Researcher: Partway along a target helix, a glutamate offers its negative charge right beside an exposed tyrosine. That pair is the landmark of the site on our target, the PhoU domain-containing protein from Eubacteriales; the chain shown may be only one domain of it. The binder is a nanobody, and both chains are numbered sequentially.
Target sequence: MYDIRDVLSKGIEVAKKKRAIYEKIKENSGDVRVRMMVQVMIIAVDTDIKHYQNMIANITDEMAEAIDFGTYDKISSLVNQFSRLFTAPQIRDRKILLDYAIEIEKSIYALLVDIKGRLVTSELITSSISYYVLIEMIETKQAFITELEAFKQIQNTT
Starting binder: QVQLVESGGGSVQAGGSLRLSCAASGVTFRIRYMGWFRQAPGKQREFVAAIGVKSGSTYYADSVKGRFTITRDNAKNTMYLQMDSLKPEDTAVYYCNAYVRLDYYRYGVYWGQGTQVTVSS

Backbone model:
Amino acid sequence: MYDIRDVLSKGIEVAKKKRAIYEKIKENSGDVRVRMMVQVMIIAVDTDIKHYQNMIANITDEMAEAIDFGTYDKISSLVNQFSRLFTAPQIRDRKILLDYAIEIEKSIYALLVDIKGRLVTSELITSSISYYVLIEMIETKQAFITELEAFKQIQNTT
Amino acid sequence: QVQLVESGGGSVQAGGSLRLSCAASGVTFRIRYMGWFRQAPGKQREFVAAIGVKSGSTYYADSVKGRFTITRDNAKNTMYLQMDSLKPEDTAVYYCNAYVRLDYYRYGVYWGQGTQVTVSS
């Protein structure tokens, strides 16, 4: 039987793949400024992983309601397809790294919105914890994208 | 650690209006979201509306969009659901709940006892 904790576990899988890409970019870069920015991104990823792990640990069976198998299978497939698109690009400077990071976060945001839409139009509207977890993940991702875009604007004016 | 008390339920004719209230007490500064869910006889409980305490963002089920309005009075720690253009299909027990950050790592959902809304043809 599946519930929102299984969706969170998929979120952790995506985050771990993203982390591995950033580690590879850091290892392959000779530019100190790129490595420092990548480290900031890795810390942000680790923060997300810890947050999702804490949610899983603190969502009880009484709080969580079953996700229909067909709905979960679609979500799982969507996440797996998304994860296969991750490749480590050649990153020569912080501007390219920042553009890459923003693009990835926007793609994850779109994925979360798609997942929420599937759960809201299915029988999972019955679970308050599933709904609250998803809107919190979406709002957190929105806030991070806004922060990155603000930093990009500052970098462009200097 | 959070207590929720609903009020404002009752009976109305189709096309009528009701306003539900949900007063929160306890560690209310830790509430992240508040919402309304409803359960009709013989059906599963379903989402109605939610509001983010910090963000102020509102969310609605498609079946109530344009007819129901969720608001929150921060000073009173009270959430409201204005229900307009009520239909017999809106007949249900309405539950408020709160999504609460108990500490940095823990979350909880607290439920009210429910209030009956009956909409007659």
The glutamate is Glu136 and the tyrosine Tyr132. What are your answers based on?

Modeller: On structure prediction alone: every pose and every binding effect here is computed, and none has been measured. The starting binder is the current lead until something is predicted to beat it.

Researcher: What's the predicted verdict on Arg32→Lys and Tyr33→Met in CDR1, with Tyr105→Gly and Tyr107→Ala in CDR3?

Modeller: Unfavourable, with much weaker predicted binding, so the lead stands. In it, Arg32 forms a salt bridge with Glu136, and Tyr33 packs against Tyr132, Ile135, Glu136 and Glu139 while hydrogen-bonding to Glu139. Tyr105 covers Lys50 and Asn54, and Tyr107 covers His51 and Met55. The variant gets no reliable placement, so its new contacts can't be read. Lys32 keeps the positive charge, so I'd infer that losing three aromatic rings matters more.

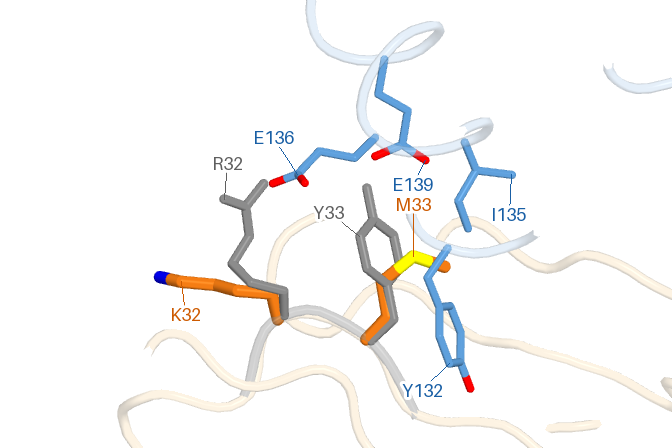
Tyr33→Met and Arg32→Lys near Tyr132, Ile135, Glu136 and Glu139, laid onto the earlier pose; old side chains are gray, new ones orange and target residues blue. Only one of the repeated predictions is pictured each time, with dashes for its possible hydrogen bonds; a bond that most other predictions lack is treated as absent in the text.

Researcher: Could Met34→Pro in CDR1, plus Tyr99→Ser, Tyr107→Trp and Gly108→Ile in CDR3, boost the predicted avidity of the binder?

Modeller: No, the combination likely reduces binding severely, and the lead is unchanged. Tyr99 normally packs on Ile129 and Tyr132 and hydrogen-bonds to Glu136, while Tyr107 bonds to His51. Met34 and Gly108 make only slight contact, with Tyr132 and Met63. The model can't settle on a pose for the variant. Serine is probably too small to replace Tyr99's ring, though four substitutions together leave the blame shared.

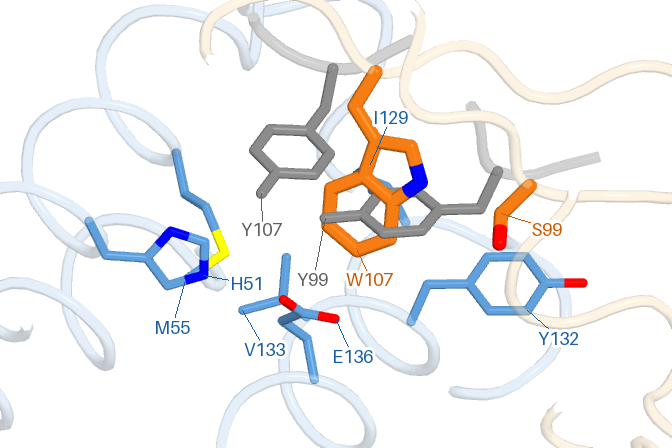
Tyr107→Trp and Tyr99→Ser, with His51, Met55, Ile129, Tyr132, Val133 and Glu136.

Researcher: Tighter or looser predicted binding after Tyr33→Phe in CDR1 and Asn97→Phe in CDR3?

Modeller: Much looser, by prediction; the lead remains. Phe33 keeps a ring but gives up the hydroxyl that bonds to Glu139. Asn97 starts out hydrogen-bonded to Ser128 and Tyr132, and phenylalanine has no polar side-chain group to offer them. That second loss may weigh heavily, but the pair isn't separated here, and the new pose is too uncertain to inspect.

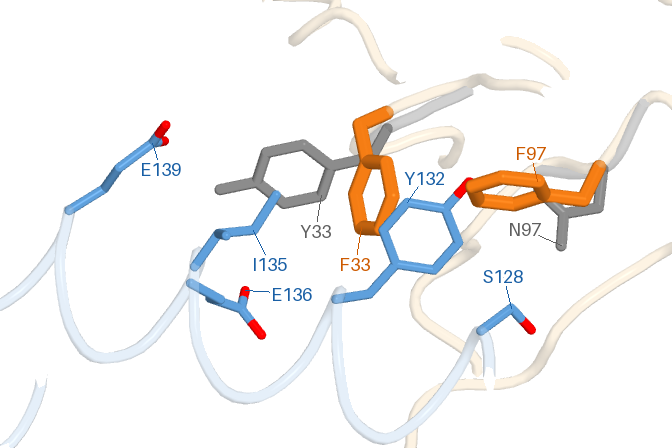
Tyr33→Phe and Asn97→Phe, laid onto the earlier pose, with Ser128, Tyr132, Ile135, Glu136 and Glu139.

Researcher: Would Tyr33→Val in CDR1 with Tyr59→Phe in CDR2 be a step backward for this binder?

Modeller: Yes, predicted binding worsens greatly, and neither substitution is kept. Tyr59 packs on Tyr131 and Ile135 and, like Tyr33, hydrogen-bonds to Glu139. Neither replacement has a hydroxyl, so both of those bonds should go, and Val33 also lacks a ring. That's a plausible reason, not a demonstrated one, since no dependable pose emerges.

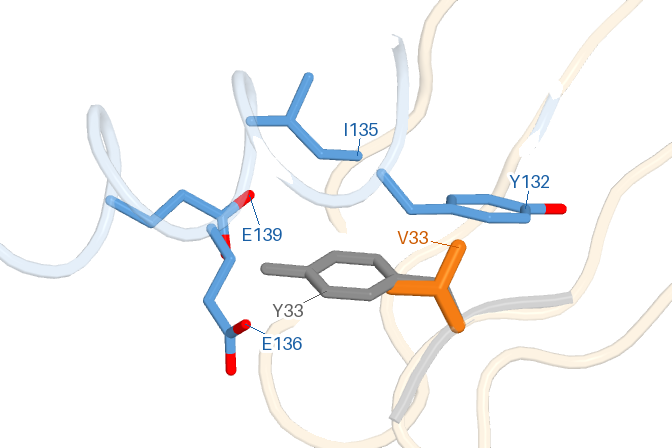
Tyr33→Val, laid onto the earlier pose, with Tyr132, Ile135, Glu136 and Glu139.

Researcher: What's the predicted verdict on Gly35→Leu in CDR1 and Asn97→Ser in CDR3?

Modeller: Unfavourable, with far weaker predicted binding; the lead holds. Gly35 hydrogen-bonds to Tyr132 through its own backbone, and Asn97 bonds to Tyr132 and Ser128. Leucine still has a backbone, so its added bulk is the likelier trouble at 35. Serine stays polar but is shorter than asparagine. The variant's interface isn't resolved, so neither effect can be confirmed.

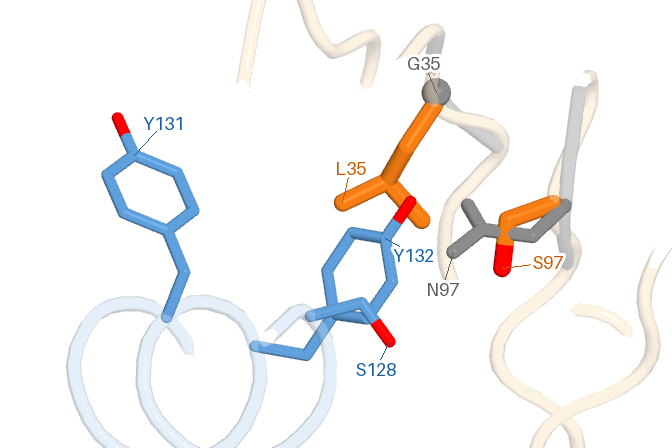
Asn97→Ser and Gly35→Leu, laid onto the earlier pose, with Ser128, Tyr131 and Tyr132.

Researcher: Could Tyr59→Val in CDR2, with Tyr99→Val, Gly108→Phe and Val109→Ile in CDR3, boost predicted avidity?

Modeller: No, it likely cuts binding sharply, so nothing carries over. Tyr59 and Tyr99 pair ring packing with hydrogen bonds to Glu139 and Glu136; valine can't supply the ring or the hydroxyl, which probably hurts. Val109 packs on Ile129, and Gly108 only grazes Met63. With the new pose unclear, the shares of these four changes stay unknown.

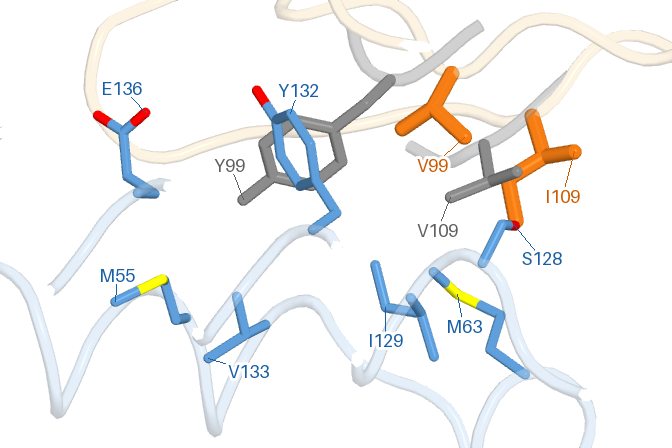
Tyr99→Val and Val109→Ile, with Met55, Met63, Ser128, Ile129, Tyr132, Val133 and Glu136.

Researcher: Tighter or looser predicted binding after Tyr59→Trp in CDR2, plus Asn97→His, Arg106→Thr and Val109→Leu in CDR3?

Modeller: Looser, by prediction, and the lead stays put. Trp59 remains aromatic but loses the tyrosine hydroxyl that bonds to Glu139, a possible reason for the decline. The others disturb Asn97's bonds to Ser128 and Tyr132, Arg106's packing on Asn58 and Val109's on Ile129. No trustworthy new contacts are available to divide the blame.

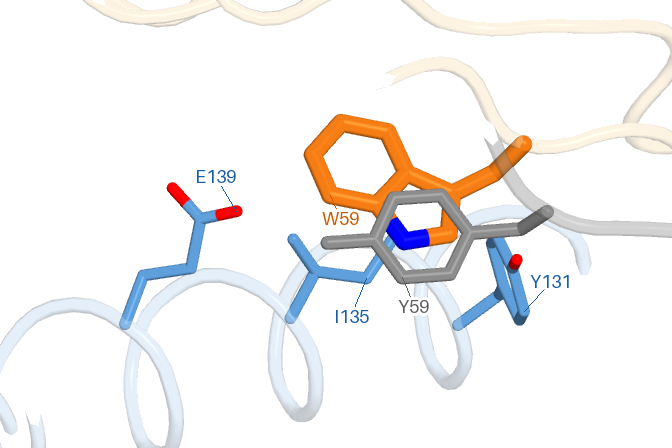
Tyr59→Trp, with Tyr131, Ile135 and Glu139.

Researcher: Would Arg32→Lys in CDR1 with Tyr107→Pro in CDR3 be a step backward?

Modeller: No, a step forward by prediction: both substitutions are carried into a new lead. Lys32 retains the salt bridge with Glu136. Pro107 leaves His51 and Met55 and packs on Met63 and Ile129 instead, a nonpolar match that may help. Around them, Arg101 gains a salt bridge with Glu136 and Tyr99 packs on it, while Tyr105 loses a backbone hydrogen bond to Asn58. The pair shares the credit.

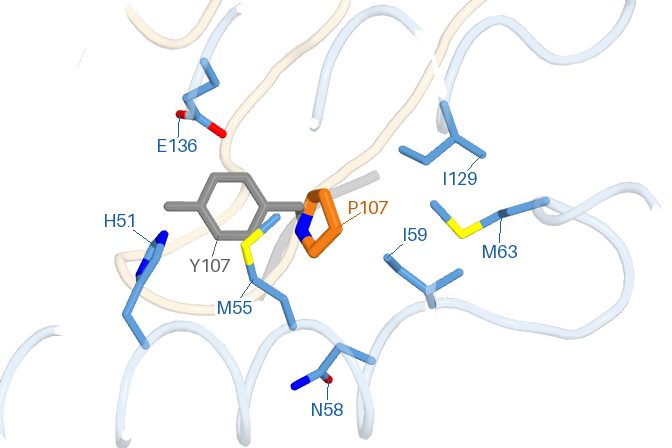
Tyr107→Pro, with His51, Met55, Asn58, Ile59, Met63, Ile129 and Glu136.

Researcher: On that lead, what's the predicted verdict on Ser55→Met in CDR2 and Tyr105→Lys in CDR3?

Modeller: Unfavourable, with weaker predicted binding; both are dropped. Ser55 hydrogen-bonds to Glu139, but Met55 of the binder finds no lasting partner. Tyr105 packs on Lys50 and Asn54 and bonds to Lys50; Lys105 merely grazes Asn54. Losing a polar group at one position and a ring at the other fits the result. Val109 regains packing on Ile129, but Pro107 loses its own there.

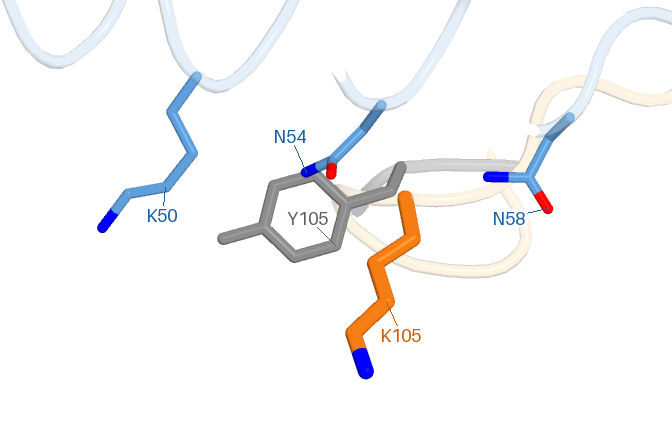
Tyr105→Lys, with Lys50, Asn54 and Asn58.

Researcher: Could Lys32→Arg and Met34→Glu in CDR1, with Pro107→Tyr and Gly108→Arg in CDR3, boost predicted avidity?

Modeller: No, it likely reduces binding heavily, and the lead keeps Lys32 and Pro107. Arg32 now just brushes Glu136, where Lys32 had a salt bridge. Tyr107 trades proline's packing on Met63 and Ile129 for faint touches on His51, Met55 and Glu136. Glu34 and Arg108 add little, each making only marginal contact. The thinner interface probably explains the drop, but not which substitution causes it.

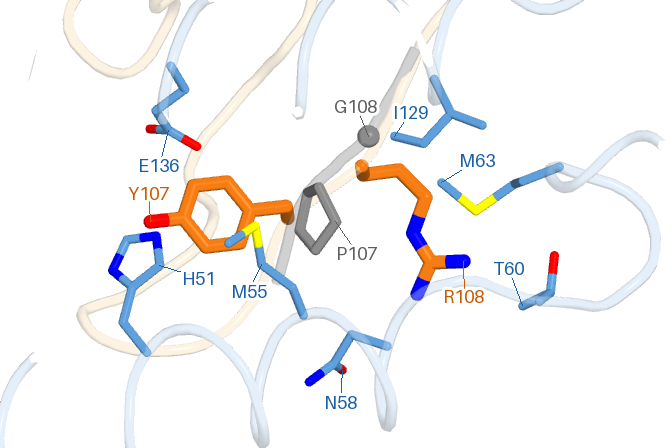
Pro107→Tyr and Gly108→Arg, with His51, Met55, Asn58, Thr60, Met63, Ile129 and Glu136.

Researcher: Tighter or looser predicted binding after Tyr33→Phe in CDR1 and Gly108→Arg in CDR3?

Modeller: Tighter, by prediction, and both join the lead. Phe33 gives up the hydrogen bond to Glu139 but keeps all the packing on Tyr132, Ile135, Glu136 and Glu139. Arg108 packs on Met63, and its side chain hydrogen-bonds to the backbone of Asn58, a reach glycine can't make; that may offset the loss. Val109 now packs on Ser128 and Ile129, though Lys32's salt bridge with Glu136 disappears.

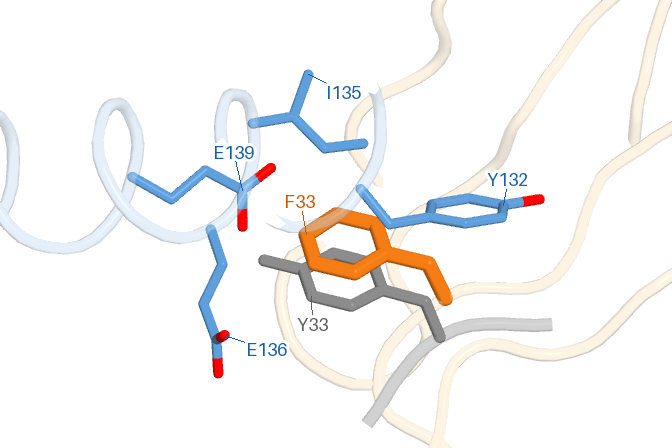
Tyr33→Phe, with Tyr132, Ile135, Glu136 and Glu139.

Researcher: Would Tyr105→Lys and Pro107→His, both in CDR3, be a step backward from there?

Modeller: Yes, predicted binding worsens greatly, and both are rejected. Tyr105 packs on His51 and Asn54; Lys105 keeps only Asn54. Pro107 sits against Ile59 and Ile129, whereas His107 makes weak contact with Met55, Met63 and Ile129. A more polar side chain probably suits that greasy patch less well. Arg106's packing and Arg108's hydrogen bond, both at Asn58, vanish too, while Tyr59 gains packing on Tyr131.

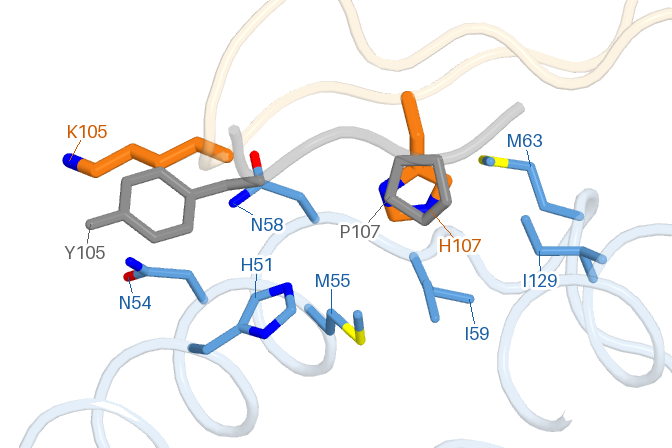
Pro107→His and Tyr105→Lys, with His51, Asn54, Met55, Asn58, Ile59, Met63 and Ile129.

Researcher: What's the predicted verdict on Phe33→Pro in CDR1 with Pro107→Asn in CDR3?

Modeller: Unfavourable, with far weaker predicted binding; the lead keeps Phe33 and Pro107. Phe33 spreads its ring over Tyr132, Ile135, Glu136 and Glu139, and proline has no aromatic ring to do the same. Asn107 also puts a polar group where Pro107 packs on Ile59 and Ile129. Either could be responsible, and the variant's pose is too doubtful to decide.

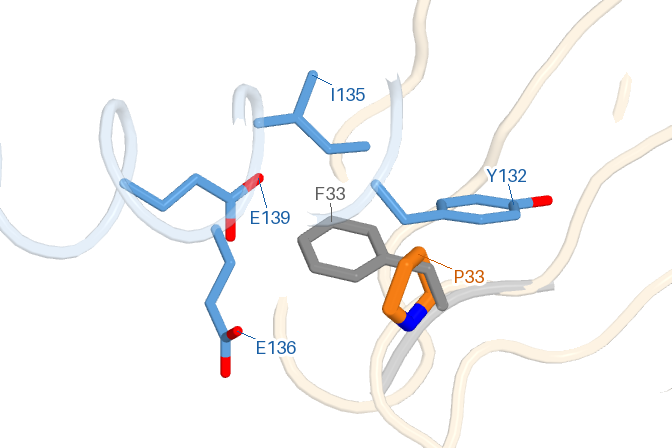
Phe33→Pro, laid onto the earlier pose, with Tyr132, Ile135, Glu136 and Glu139.

Researcher: Could Gly56→Arg in CDR2, plus Arg101→Asn, Tyr104→Asn and Arg106→Asn in CDR3, boost predicted avidity?

Modeller: Yes, it likely boosts binding, and all four enter the lead. Asn101 swaps Arg101's salt bridge with Glu136 for a hydrogen bond. Asn104 gains a backbone hydrogen bond to Asn58, where Tyr104 only skims Thr47 and His51. Asn106 still packs on Asn58. Position 56 has no steady target contact before or after. The new bond at 104 may contribute, but the gain belongs to the group.

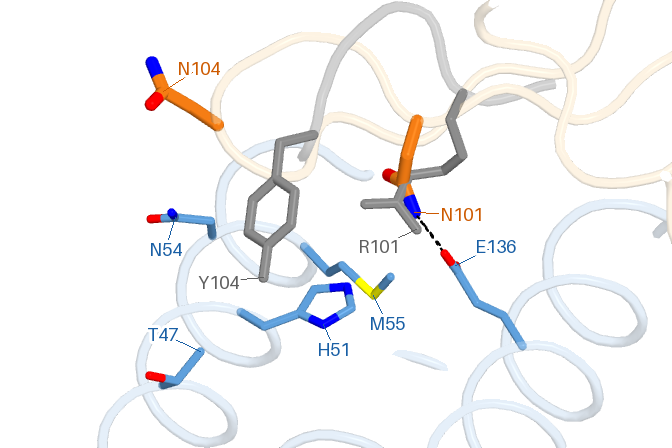
Arg101→Asn and Tyr104→Asn, with Thr47, His51, Asn54, Met55 and Glu136.

Researcher: Tighter or looser predicted binding after Phe33→Leu in CDR1, with Tyr99→His, Tyr105→Arg and Val109→Ile in CDR3?

Modeller: Much looser, by prediction; the lead is untouched. Phe33 and Tyr99 together cover Tyr132 and Glu136, with Tyr99 also reaching Ile129 and Val133. Tyr105 packs on His51 and Asn54, and Val109 on Ser128 and Ile129. Leu33 and Arg105 lack aromatic rings, a likely weakness. The replacement contacts can't be trusted, so the damage isn't assigned.

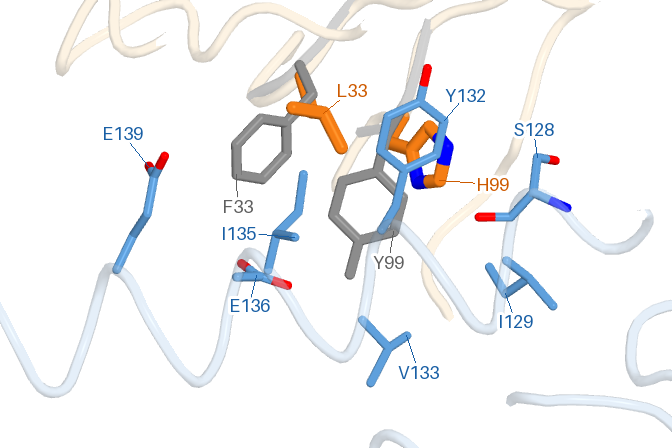
Tyr99→His and Phe33→Leu, laid onto the earlier pose, with Ser128, Ile129, Tyr132, Val133, Ile135, Glu136 and Glu139.

Researcher: Would Lys32→Thr in CDR1, plus Pro107→Arg, Arg108→Val and Val109→Thr in CDR3, be a step backward?

Modeller: Yes, predicted binding falls a long way, and none is adopted. Lys32 has only a light touch on Glu136 by now. Pro107 packs on Met55, Ile59 and Ile129, a poor setting for a charged arginine, I'd infer. Val108 can't make Arg108's side-chain hydrogen bond to Asn58's backbone, and Thr109 replaces a valine packed on Ser128 and Ile129. The new pose is unsettled.

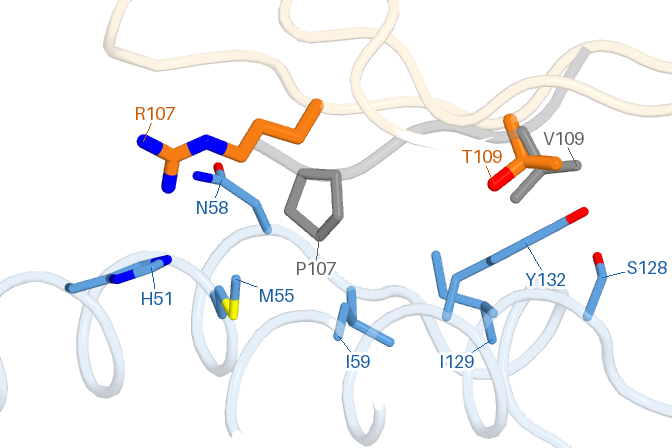
Pro107→Arg and Val109→Thr, laid onto the earlier pose, with His51, Met55, Asn58, Ile59, Ser128, Ile129 and Tyr132.

Researcher: What's the predicted verdict on Ser57→Ala in CDR2 and Asn106→Leu in CDR3?

Modeller: Unfavourable, with weaker predicted binding, so Ser57 and Asn106 stay. Residue 57 barely reaches Glu139 either way. Leu106 still packs on Asn58, but the neighbouring Asn104 loses its backbone hydrogen bond there, which may account for the drop. Asn101 gains packing on Glu136, evidently without making up the difference.

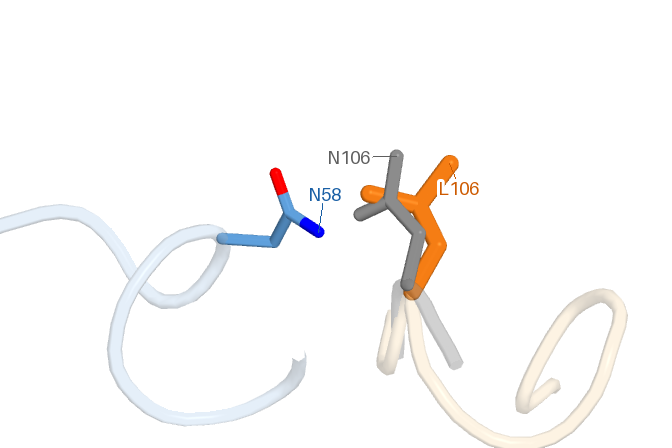
Asn106→Leu, with Asn58.

Researcher: Could Phe29→Leu in CDR1 with Lys54→Asp in CDR2 boost predicted avidity?

Modeller: No, binding likely stays level, and the lead keeps Phe29 and Lys54. Neither position has a steady target contact before or after, which fits the flat result, even though the second substitution reverses a charge.

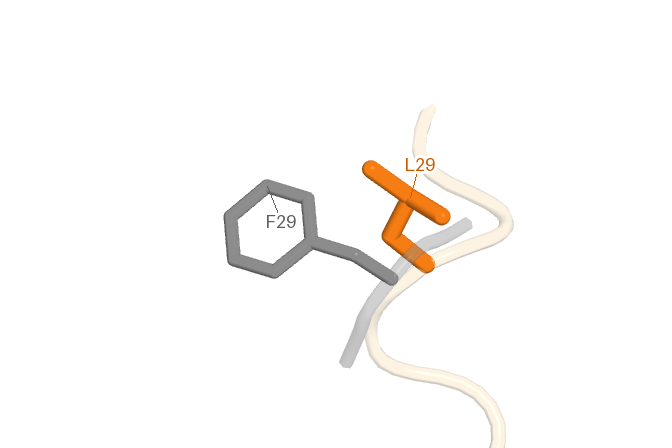
Phe29→Leu, with no target residue close enough to be drawn.

Researcher: Which design finishes as the lead, and how does it compare with the start?

Modeller: The one that takes in Gly56→Arg, Arg101→Asn, Tyr104→Asn and Arg106→Asn, on top of Arg32→Lys, Tyr33→Phe, Tyr107→Pro and Gly108→Arg. Its predicted binding is far better than the starting binder's, and its modelled interface is confident.
Final binder: QVQLVESGGGSVQAGGSLRLSCAASGVTFRIKFMGWFRQAPGKQREFVAAIGVKSRSTYYADSVKGRFTITRDNAKNTMYLQMDSLKPEDTAVYYCNAYVNLDNYNPRVYWGQGTQVTVSS

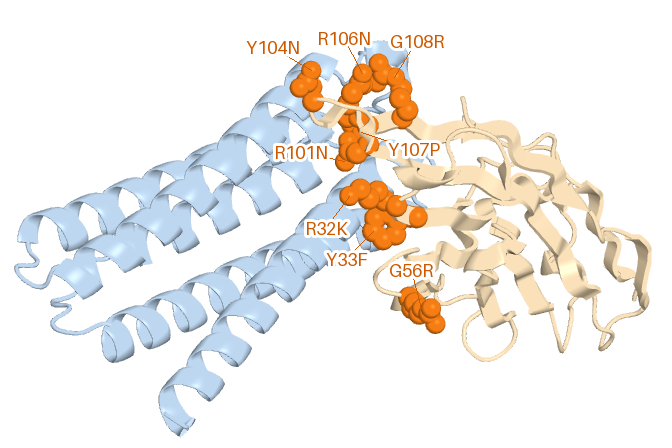
The whole final complex, target pale blue and binder pale orange, with side chains that differ from the start as orange spheres.

Researcher: So what does this target want from a binder?

Modeller: The predictions favor aromatic side chains against the Tyr132–Glu139 helix. Position 33 wants a ring: phenylalanine serves in the lead, while methionine, valine, proline and leucine appear only in losing combinations. Tyrosine is the safest choice at 59 and 99, where it can also hydrogen-bond to Glu139 and Glu136. Asn97 looks worth keeping for its bond to Tyr132, and Gly35 for its backbone bond to the same residue.

On the side facing His51 to Met63, they favor tyrosine at 105, a compact nonpolar proline at 107 and asparagine at 106. Arg108 can hold Asn58's backbone, but it also appears in a losing combination with Tyr107, so its neighbours matter. Val109 fits well against Ile129, and no replacement tried there does better.

What to avoid is stripping rings from 33, 99 or 105, or putting polar or charged groups at 107. A salt bridge to Glu136 seems optional, since the lead improves after losing Lys32's. Most of these substitutions are tested in groups, so each lesson is a lean, not a proof, and only experiment can show whether the design binds.